Side-chain swaps in a minibinder against a Heliorestis sporulation protein

The target was the stage 0 sporulation protein A homolog from Heliorestis, possibly a single domain of the full protein. The site was a mostly helical surface with adjoining loops, where exposed hydrophobic side chains lay among acidic and other polar ones.

Target sequence: MTSAERKENKQAILLAEDSSVQQLVIVRQLKKLGYTNLTTVSNGQEAMAMVKAYEYALILMDCEMPILDGFEATLLIRDYEFKLGRHTPIIAVSGHSFDNNAQRYLEKGMDDCLIKPIKIEELKILLEKYLS

Starting binder sequence: NNEKRRRLLEEVVKLLAEAAERFLKEPVDLKDPRSRARAEILLRAMRRRLELADELSPESVEILRKYKPIFEKILQ

The predicted pose of the binder on its target:
């Protein structure tokens, strides 16, 4: 909390989350950790469109969204990035803890996962792991 | 609002068609869990868009109906 609040991090993070309330909560957590270069979208199709337009350092991808969900969006992003030799970290954000098997997320193209409600300390550790 | 949603769904069908075509052009080993998951996600995505057929152009529905049975056969 304290050290992240003292240091601005301008690495670009894409947050895909369909709930405006959850978007605000997660954005506030990210800002508190010092991440200020934030883009939010409300579905997986918009996430895919943003990835085509800009290179993000990390994507927080809610698993359940309208239009195109997080797993479908991840498949399309991986397919797109393969042609470019690129692998953007994609972190699943899940409301259910019943699928704690990290291997299943990896098989679907995700790099890691967070279970809602997101604890700020878990978010901090995960972001430091992928954005160092 | 409804127009934005329909436009996004039409773009999704285009993306799914492109991904389906790339899958079908490549020699794919379905014993590989990543390749199998890719096919399963594509089929699921096509099925879910067909549940919304009333919101899609007839062209998009035809695209989905073309690829869906191909992927069902692949995954049998």
């Amino acid at each position: 909390m304290t050290s992240a609040e003292r240091k601005e991090n301008k690495q670009a993070i894409l947050l895909a989350e369909d709930s405006s309330v959850q978007q605000l909560v997660i954005v506030r957590q990210l800002k508190k950790l010092g991440y200020t270069n934030l883009t939010t979208v409300s579905n997986g199709q918009e996430a895919m469109a943003m990835v085509k337009a800009y290179e993000y350092a990390l994507i927080l991808m809610d698993c359940e969204m309208p239009i195109l969900d997080g797993f479908e969006a991840t498949l399309l992003i991986r397919d797109y990035e393969f042609k470019l030799g690129r692998h953007t970290p994609i972190i699943a954000v899940s409301g259910h803890s019943f699928d704690n098997n990290a291997q299943r997320y990896l098989e679907k193209g995700m790099d890691d996962c967070l279970i809602k409600p997101i604890k700020i300390e878990e978010l901090k550790i995960l972001l430091e792991k992928y954005l160092s | 609002n409804n127009e934005k949603r329909r436009r996004l769904l039409e773009e999704v069908v285009k993306l799914l068609a492109e991904a389906a075509e790339r899958f079908l052009k490549e020699p794919v080993d379905l014993k590989d869990p990543r390749s199998r998951a890719r096919a399963e996600i594509l089929l699921r995505a096509m099925r879910r868009r067909l549940e919304l057929a009333d919101e899609l152009s007839p062209e998009s529905v035809e695209i989905l109906r073309k690829y869906k049975p191909i992927f069902e056969k692949i995954l049998q």

The 76-residue binder faced this site with its first and second helices. All structures and binding outcomes reported here were computed predictions, and none was measured in an experiment. Each candidate carried one swap and was compared with the current lead, initially the starting design.

1. Ala45Phe replaced a small residue in binder helix 2 that rested against target Glu72. The variant was predicted to engage the target far less strongly than the current lead and was dropped. The phenylalanine touched target Leu68, Glu72 and Leu76, and binder Ala37 reached target Glu107. However, binder Lys4 lost its salt bridge to target Glu46, and binder Leu15 lost contact with target Met48. These distant changes suggested that the ring was too bulky and had altered how the binder sat.

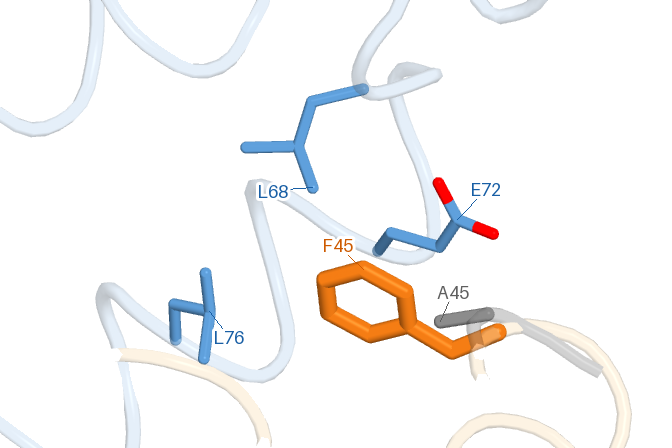
Ala45Phe is shown with the old side chain in gray, the new one in orange, and target Leu68, Glu72 and Leu76 in blue. The close-ups each come from a single predicted structure, whose polar contacts are dashed; some don't hold up in repeat predictions, and the text doesn't count them.

2. Arg34Lys changed a helix 2 residue that lay against target Glu107. With this swap in place, predicted binding was about the same, and the current lead was retained. Lysine kept the Glu107 contact, so either long, positively charged side chain appeared adequate here.

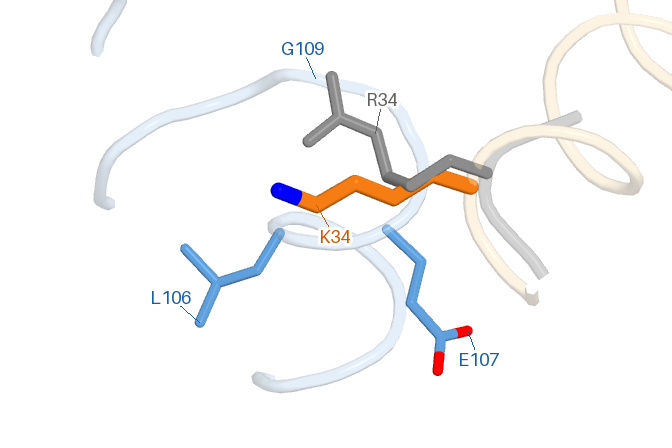
Arg34Lys is shown beside target Leu106, Glu107 and Gly109.

3. Arg44His altered a helix 2 residue that formed a salt bridge with target Asp69. The prediction marked this candidate as probably a much worse binder, and it was set aside. Histidine only grazed target Asp69 and Glu72. Being shorter than arginine and mostly uncharged at neutral pH, it was likely a poor partner for this acidic patch.

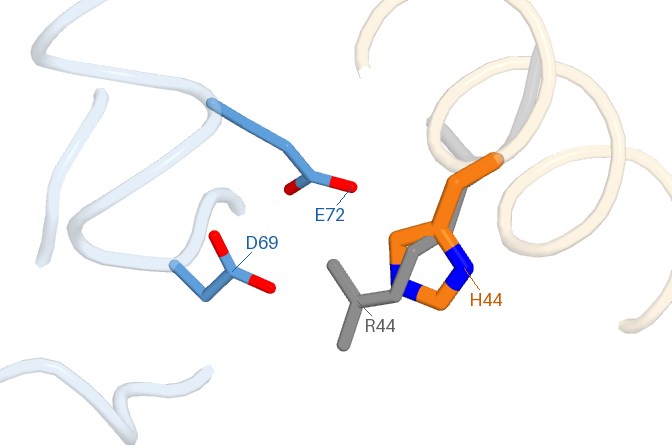
Arg44His is shown with target Asp69 and Glu72.

4. Arg48Lys changed the residue one turn farther along helix 2, which made salt bridges with target Asp69 and Glu72. The variant was computed to engage the target about as strongly as the current lead and was not adopted. Lysine preserved the same bridges, suggesting that a positive charge with enough reach mattered more than arginine's particular shape.

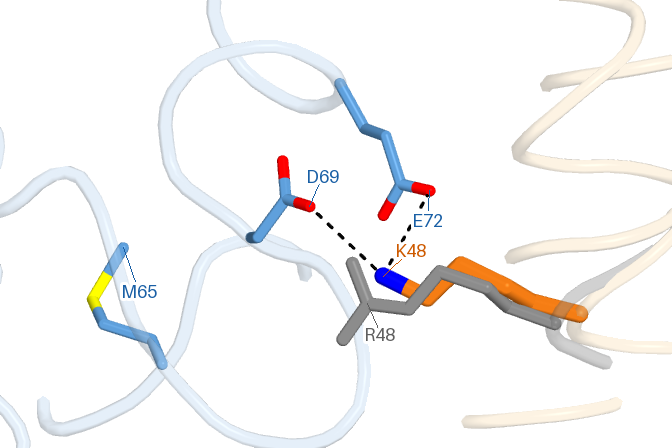
Arg48Lys is shown near target Met65, Asp69 and Glu72.

5. Val12Pro replaced a helix 1 residue that sat against target Gln45 and Leu68. With proline in place, modelled binding was essentially unchanged, and the current lead kept its valine. Proline touched the same target residues. Elsewhere, binder Arg48 gained packing against target Glu72, while binder Lys4 lost its bridge to target Glu46. Proline often disrupts helices, but its compact nonpolar ring apparently stood in for valine in this model.

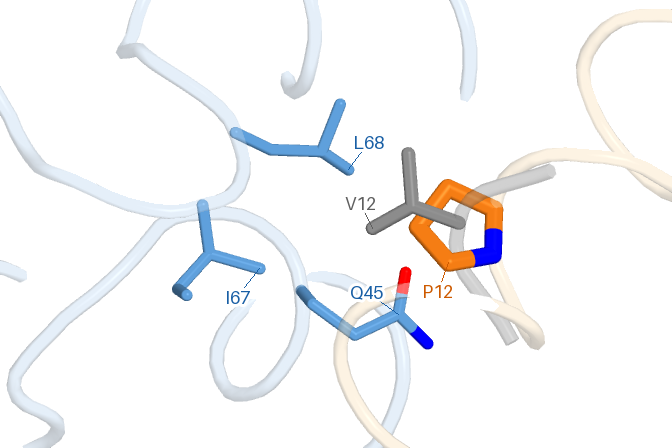
Val12Pro is shown with target Gln45, Ile67 and Leu68.

6. Leu9Phe altered a helix 1 residue in contact with Ile67, on a target loop. The candidate was predicted to be a worse binder and was discarded. Phenylalanine still met Ile67, but the bridge between binder Lys4 and target Glu46 disappeared. Val12Pro had lost that bridge without a net penalty, so the contacts did not clearly explain the decline.

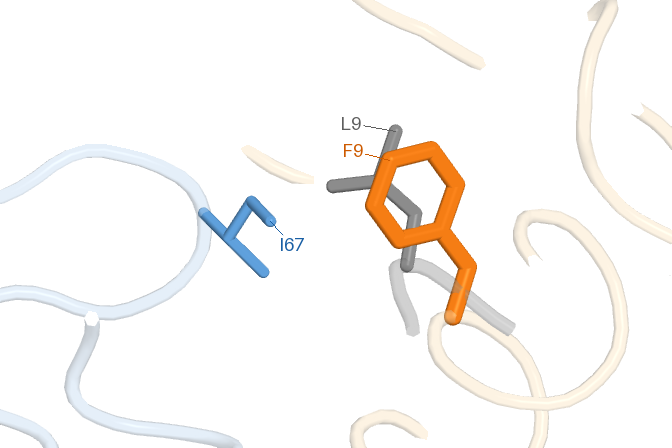
Leu9Phe is shown beside target Ile67.

7. Leu9Ile exchanged the same leucine, resting on target Ile67, for its isomer. This variant was expected to engage the target about as strongly as the current lead, which stayed in place. Isoleucine only brushed Ile67. Close packing here therefore seemed dispensable, and the position may simply have accommodated an aliphatic side chain more easily than a larger aromatic one.

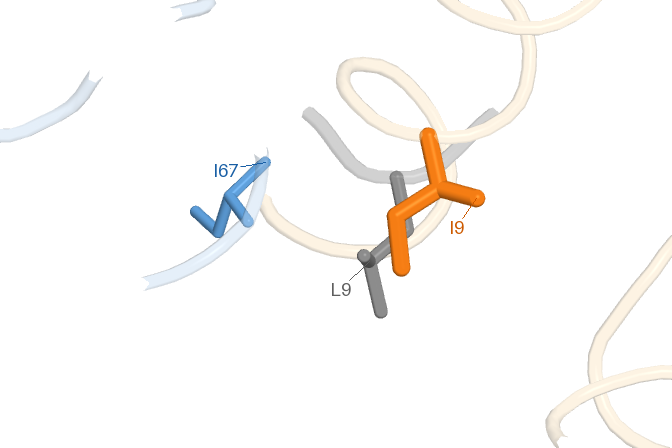
Leu9Ile is shown beside target Ile67.

8. Ala19Gly removed a helix 1 methyl group that lightly touched target Leu75, Leu76 and Asp79. With glycine in place, predicted binding was weaker than for the current lead, so alanine was kept. Glycine retained marginal contact with Leu76 and Asp79, and binder Val12 gained contact with target Ile67. The cost may have come from glycine's tendency to loosen a helix, or from the small gap left by the missing methyl.

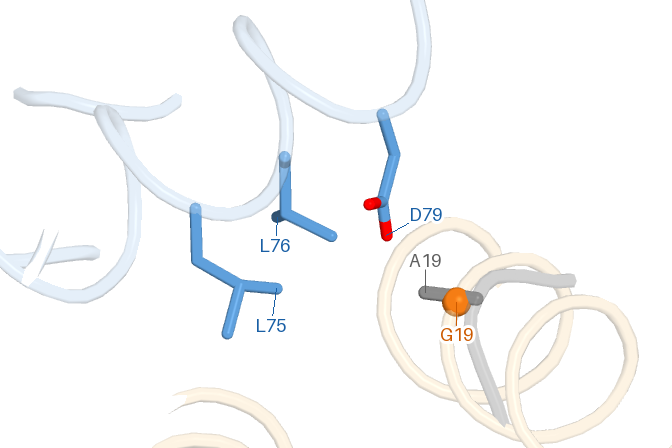
Ala19Gly is shown with target Leu75, Leu76 and Asp79.

9. Arg38Trp replaced a helix 2 residue that leaned on target Leu75. The calculation indicated a much worse binder, and the swap was rejected. Tryptophan kept the Leu75 contact and added one with target Arg78, so the contacts alone did not account for the result. One possibility was that a flexible, positive side chain suited the nearby target Asp79 and Glu107 better than a rigid, neutral ring.

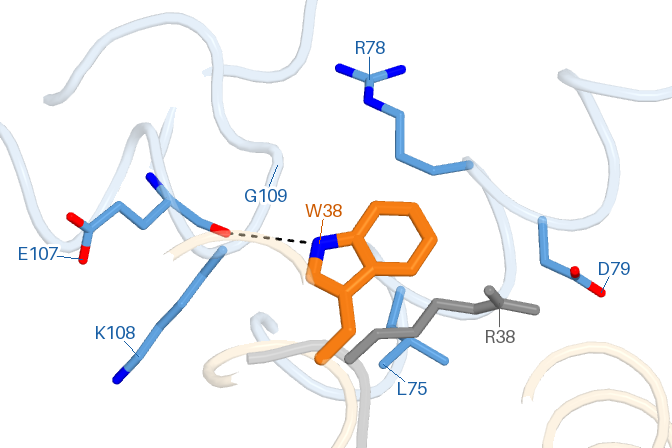
Arg38Trp is shown among target Leu75, Arg78, Asp79, Glu107, Lys108 and Gly109.

10. Lys4Arg changed a residue early in helix 1 that formed a salt bridge with target Glu46. The variant was predicted to engage the target about as strongly as the current lead and was not carried forward. Arginine made the same bridge, consistent with the two basic residues being interchangeable at this position.

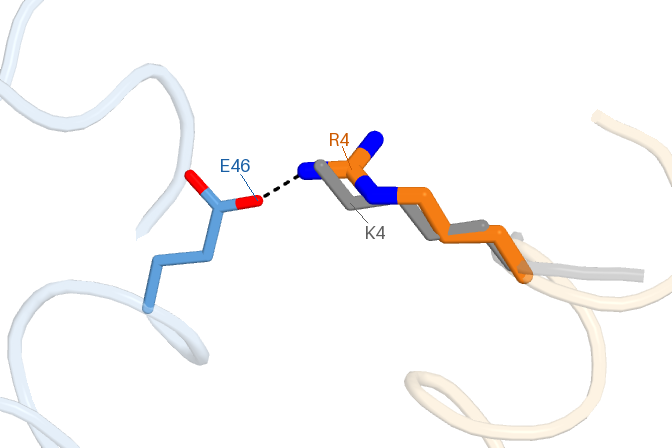
Lys4Arg is shown with target Glu46.

11. Ala45Lys replaced the helix 2 alanine lying against target Glu72. With lysine in place, computed binding was far weaker than for the current lead, and alanine stayed. No reliable binding arrangement emerged, so new contacts could not be assigned. Although a positive charge might have complemented Glu72, this result and that of Ala45Phe suggested too little room for a large side chain of either kind.

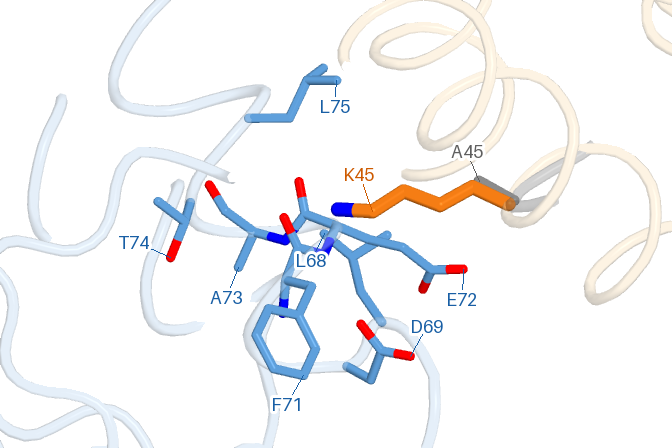
Ala45Lys is shown laid onto the earlier design's pose, with target Leu68, Asp69 and Phe71 through Leu75.

12. Arg49Lys altered a helix 2 residue that hydrogen-bonded to the backbone of target Ile67 and formed a salt bridge with target Glu72. The prediction pointed to a worse binder, and the current lead was unchanged. Lysine maintained these interactions, but binder Leu9 no longer rested on Ile67. Arginine's longer reach and broader charged group may have held the binder in a better position against the target loop.

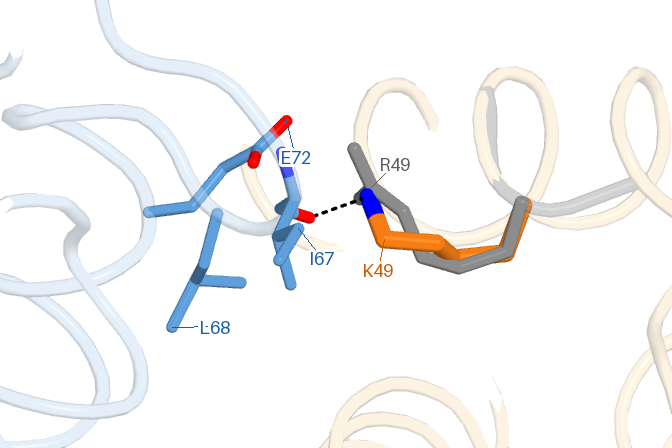
Arg49Lys is shown with target Ile67, Leu68 and Glu72.

13. Arg48Phe replaced the helix 2 arginine that paired with target Asp69 and Glu72. The variant was modelled as engaging the target far less strongly than the current lead and was dropped. Phenylalanine found no consistent contact, and binder Lys4, Leu9 and Leu15 lost their respective interactions with target Glu46, Ile67 and Met48. Since lysine had been tolerated here, the loss of charge pairing was the likely cause.

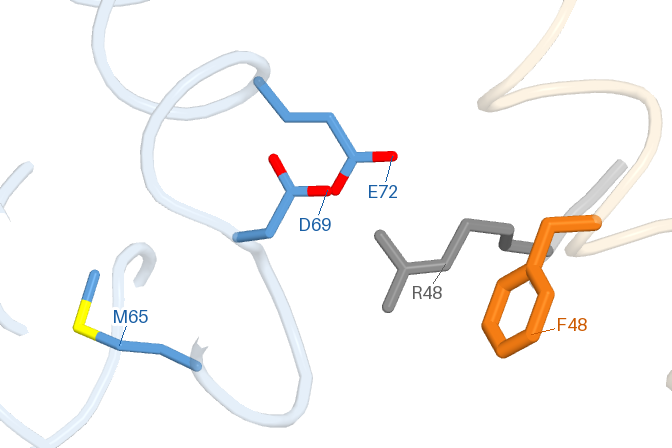
Arg48Phe is shown near target Met65, Asp69 and Glu72.

14. Leu15Trp changed a helix 1 residue that sat against target Met48 and Leu76. With tryptophan in place, predicted binding was stronger, and this candidate became the current lead. The indole ring kept leucine's contacts and extended to target Gln45, Ala49 and Lys52, while binder Ala19 settled against target Asp79. Binder Lys4 lost its bridge to target Glu46, and binder Leu9 its contact with target Ile67. Broader coverage of the largely nonpolar surface around Met48 probably outweighed those losses.

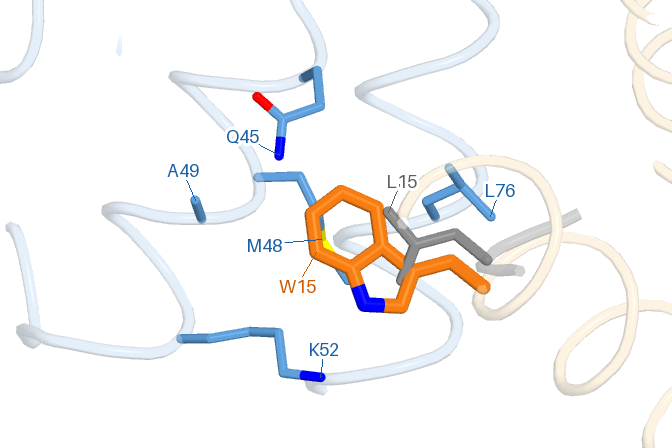
Leu15Trp is shown among target Gln45, Met48, Ala49, Lys52 and Leu76.

15. Leu8Gln, made in the design carrying Trp15, replaced a helix 1 residue that lay against target Gln45. The candidate was predicted to be a better binder and became the current lead. Glutamine preserved that packing and added hydrogen bonds to target Gln45 and Glu46. Binder Lys4 recovered its bridge to Glu46, and binder Arg5 and Leu9 gained contact with target Ile67. An amide likely suited these polar neighbors better than leucine, whose side chain offered no hydrogen bonds.

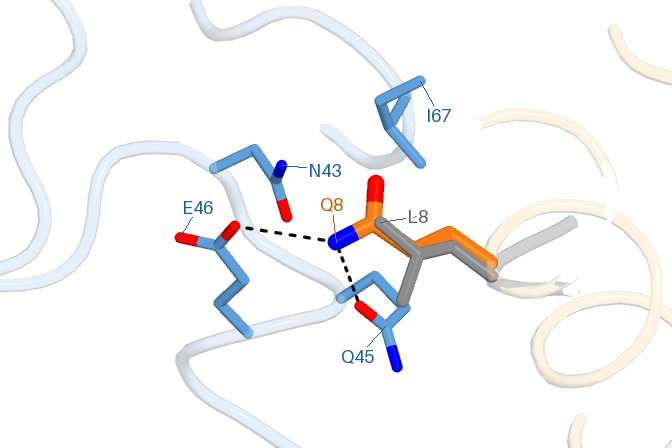
Leu8Gln is shown with target Asn43, Gln45, Glu46 and Ile67.

16. Ala19Met lengthened a helix 1 side chain that, in the current lead, only skimmed target Leu75, Leu76 and Asp79. The variant was computed to engage the target less strongly and was not kept. Methionine packed against those residues, but binder Trp15 lost contact with target Lys52, and binder Arg22 lost its packing against Asp79. The extra bulk apparently came at its neighbors' expense. Given the glycine result, alanine seemed close to the size this position favored.

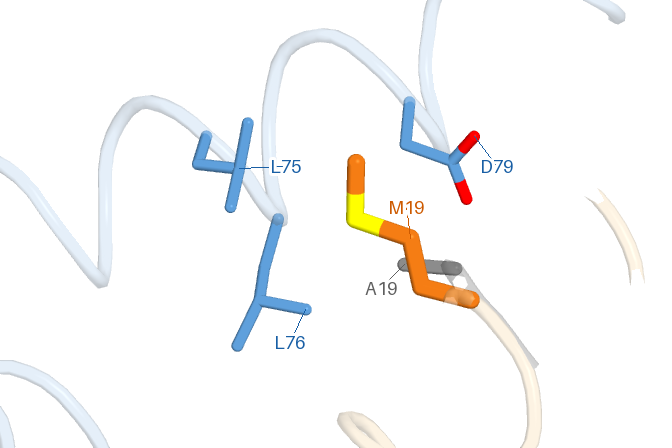
Ala19Met is shown with target Leu75, Leu76 and Asp79.

The best design overall was Leu8Gln+Leu15Trp. It was predicted to bind far better than the starting design, and its interface was modelled with confidence.

Final binder sequence: NNEKRRRQLEEVVKWLAEAAERFLKEPVDLKDPRSRARAEILLRAMRRRLELADELSPESVEILRKYKPIFEKILQ

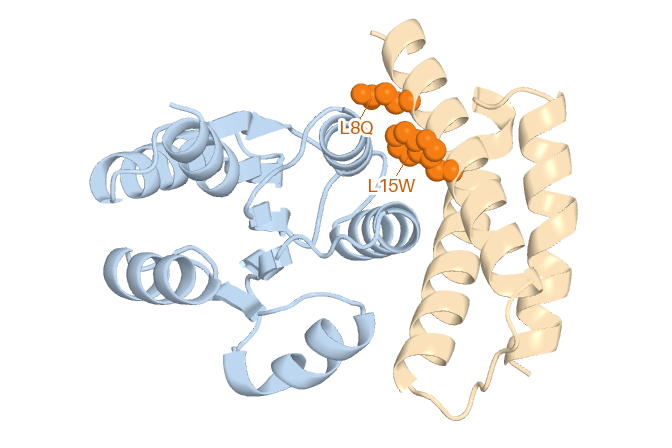
The final complex is shown with the target in pale blue, the binder in pale orange, and the side chains changed by Leu8Gln+Leu15Trp as orange spheres.

On binder helix 1, the predictions favored a broad aromatic side chain at position 15, where tryptophan covered the surface around target Met48 and Leu76. They also favored a hydrogen-bonding side chain at position 8, where glutamine met target Gln45 and Glu46. On helix 2, they favored long, positive side chains facing target Asp69 and Glu72: arginine or lysine at position 48, arginine over lysine at 49, and arginine over histidine at 44, although the Arg44 salt bridge was not evident in the final model. Binder Arg38, Ile41 and Leu42 packed around target Leu75, and binder Arg22 paired with target Asp79, but of these only Arg38 was varied.

Binder positions 4 and 34 accepted either lysine or arginine, position 9 accepted isoleucine, and position 12 accepted proline, all without predicted gain. Alanine was preferred to every alternative tried at positions 19 and 45. The predictions argued against bulk at those two sites, glycine at 19, loss of positive charge at 44 or 48, and the aromatic swaps tried at 9 and 38. Added contacts alone were a poor guide, since larger side chains touched more of the target at positions 15, 19, 38 and 45 but improved predicted binding only at 15.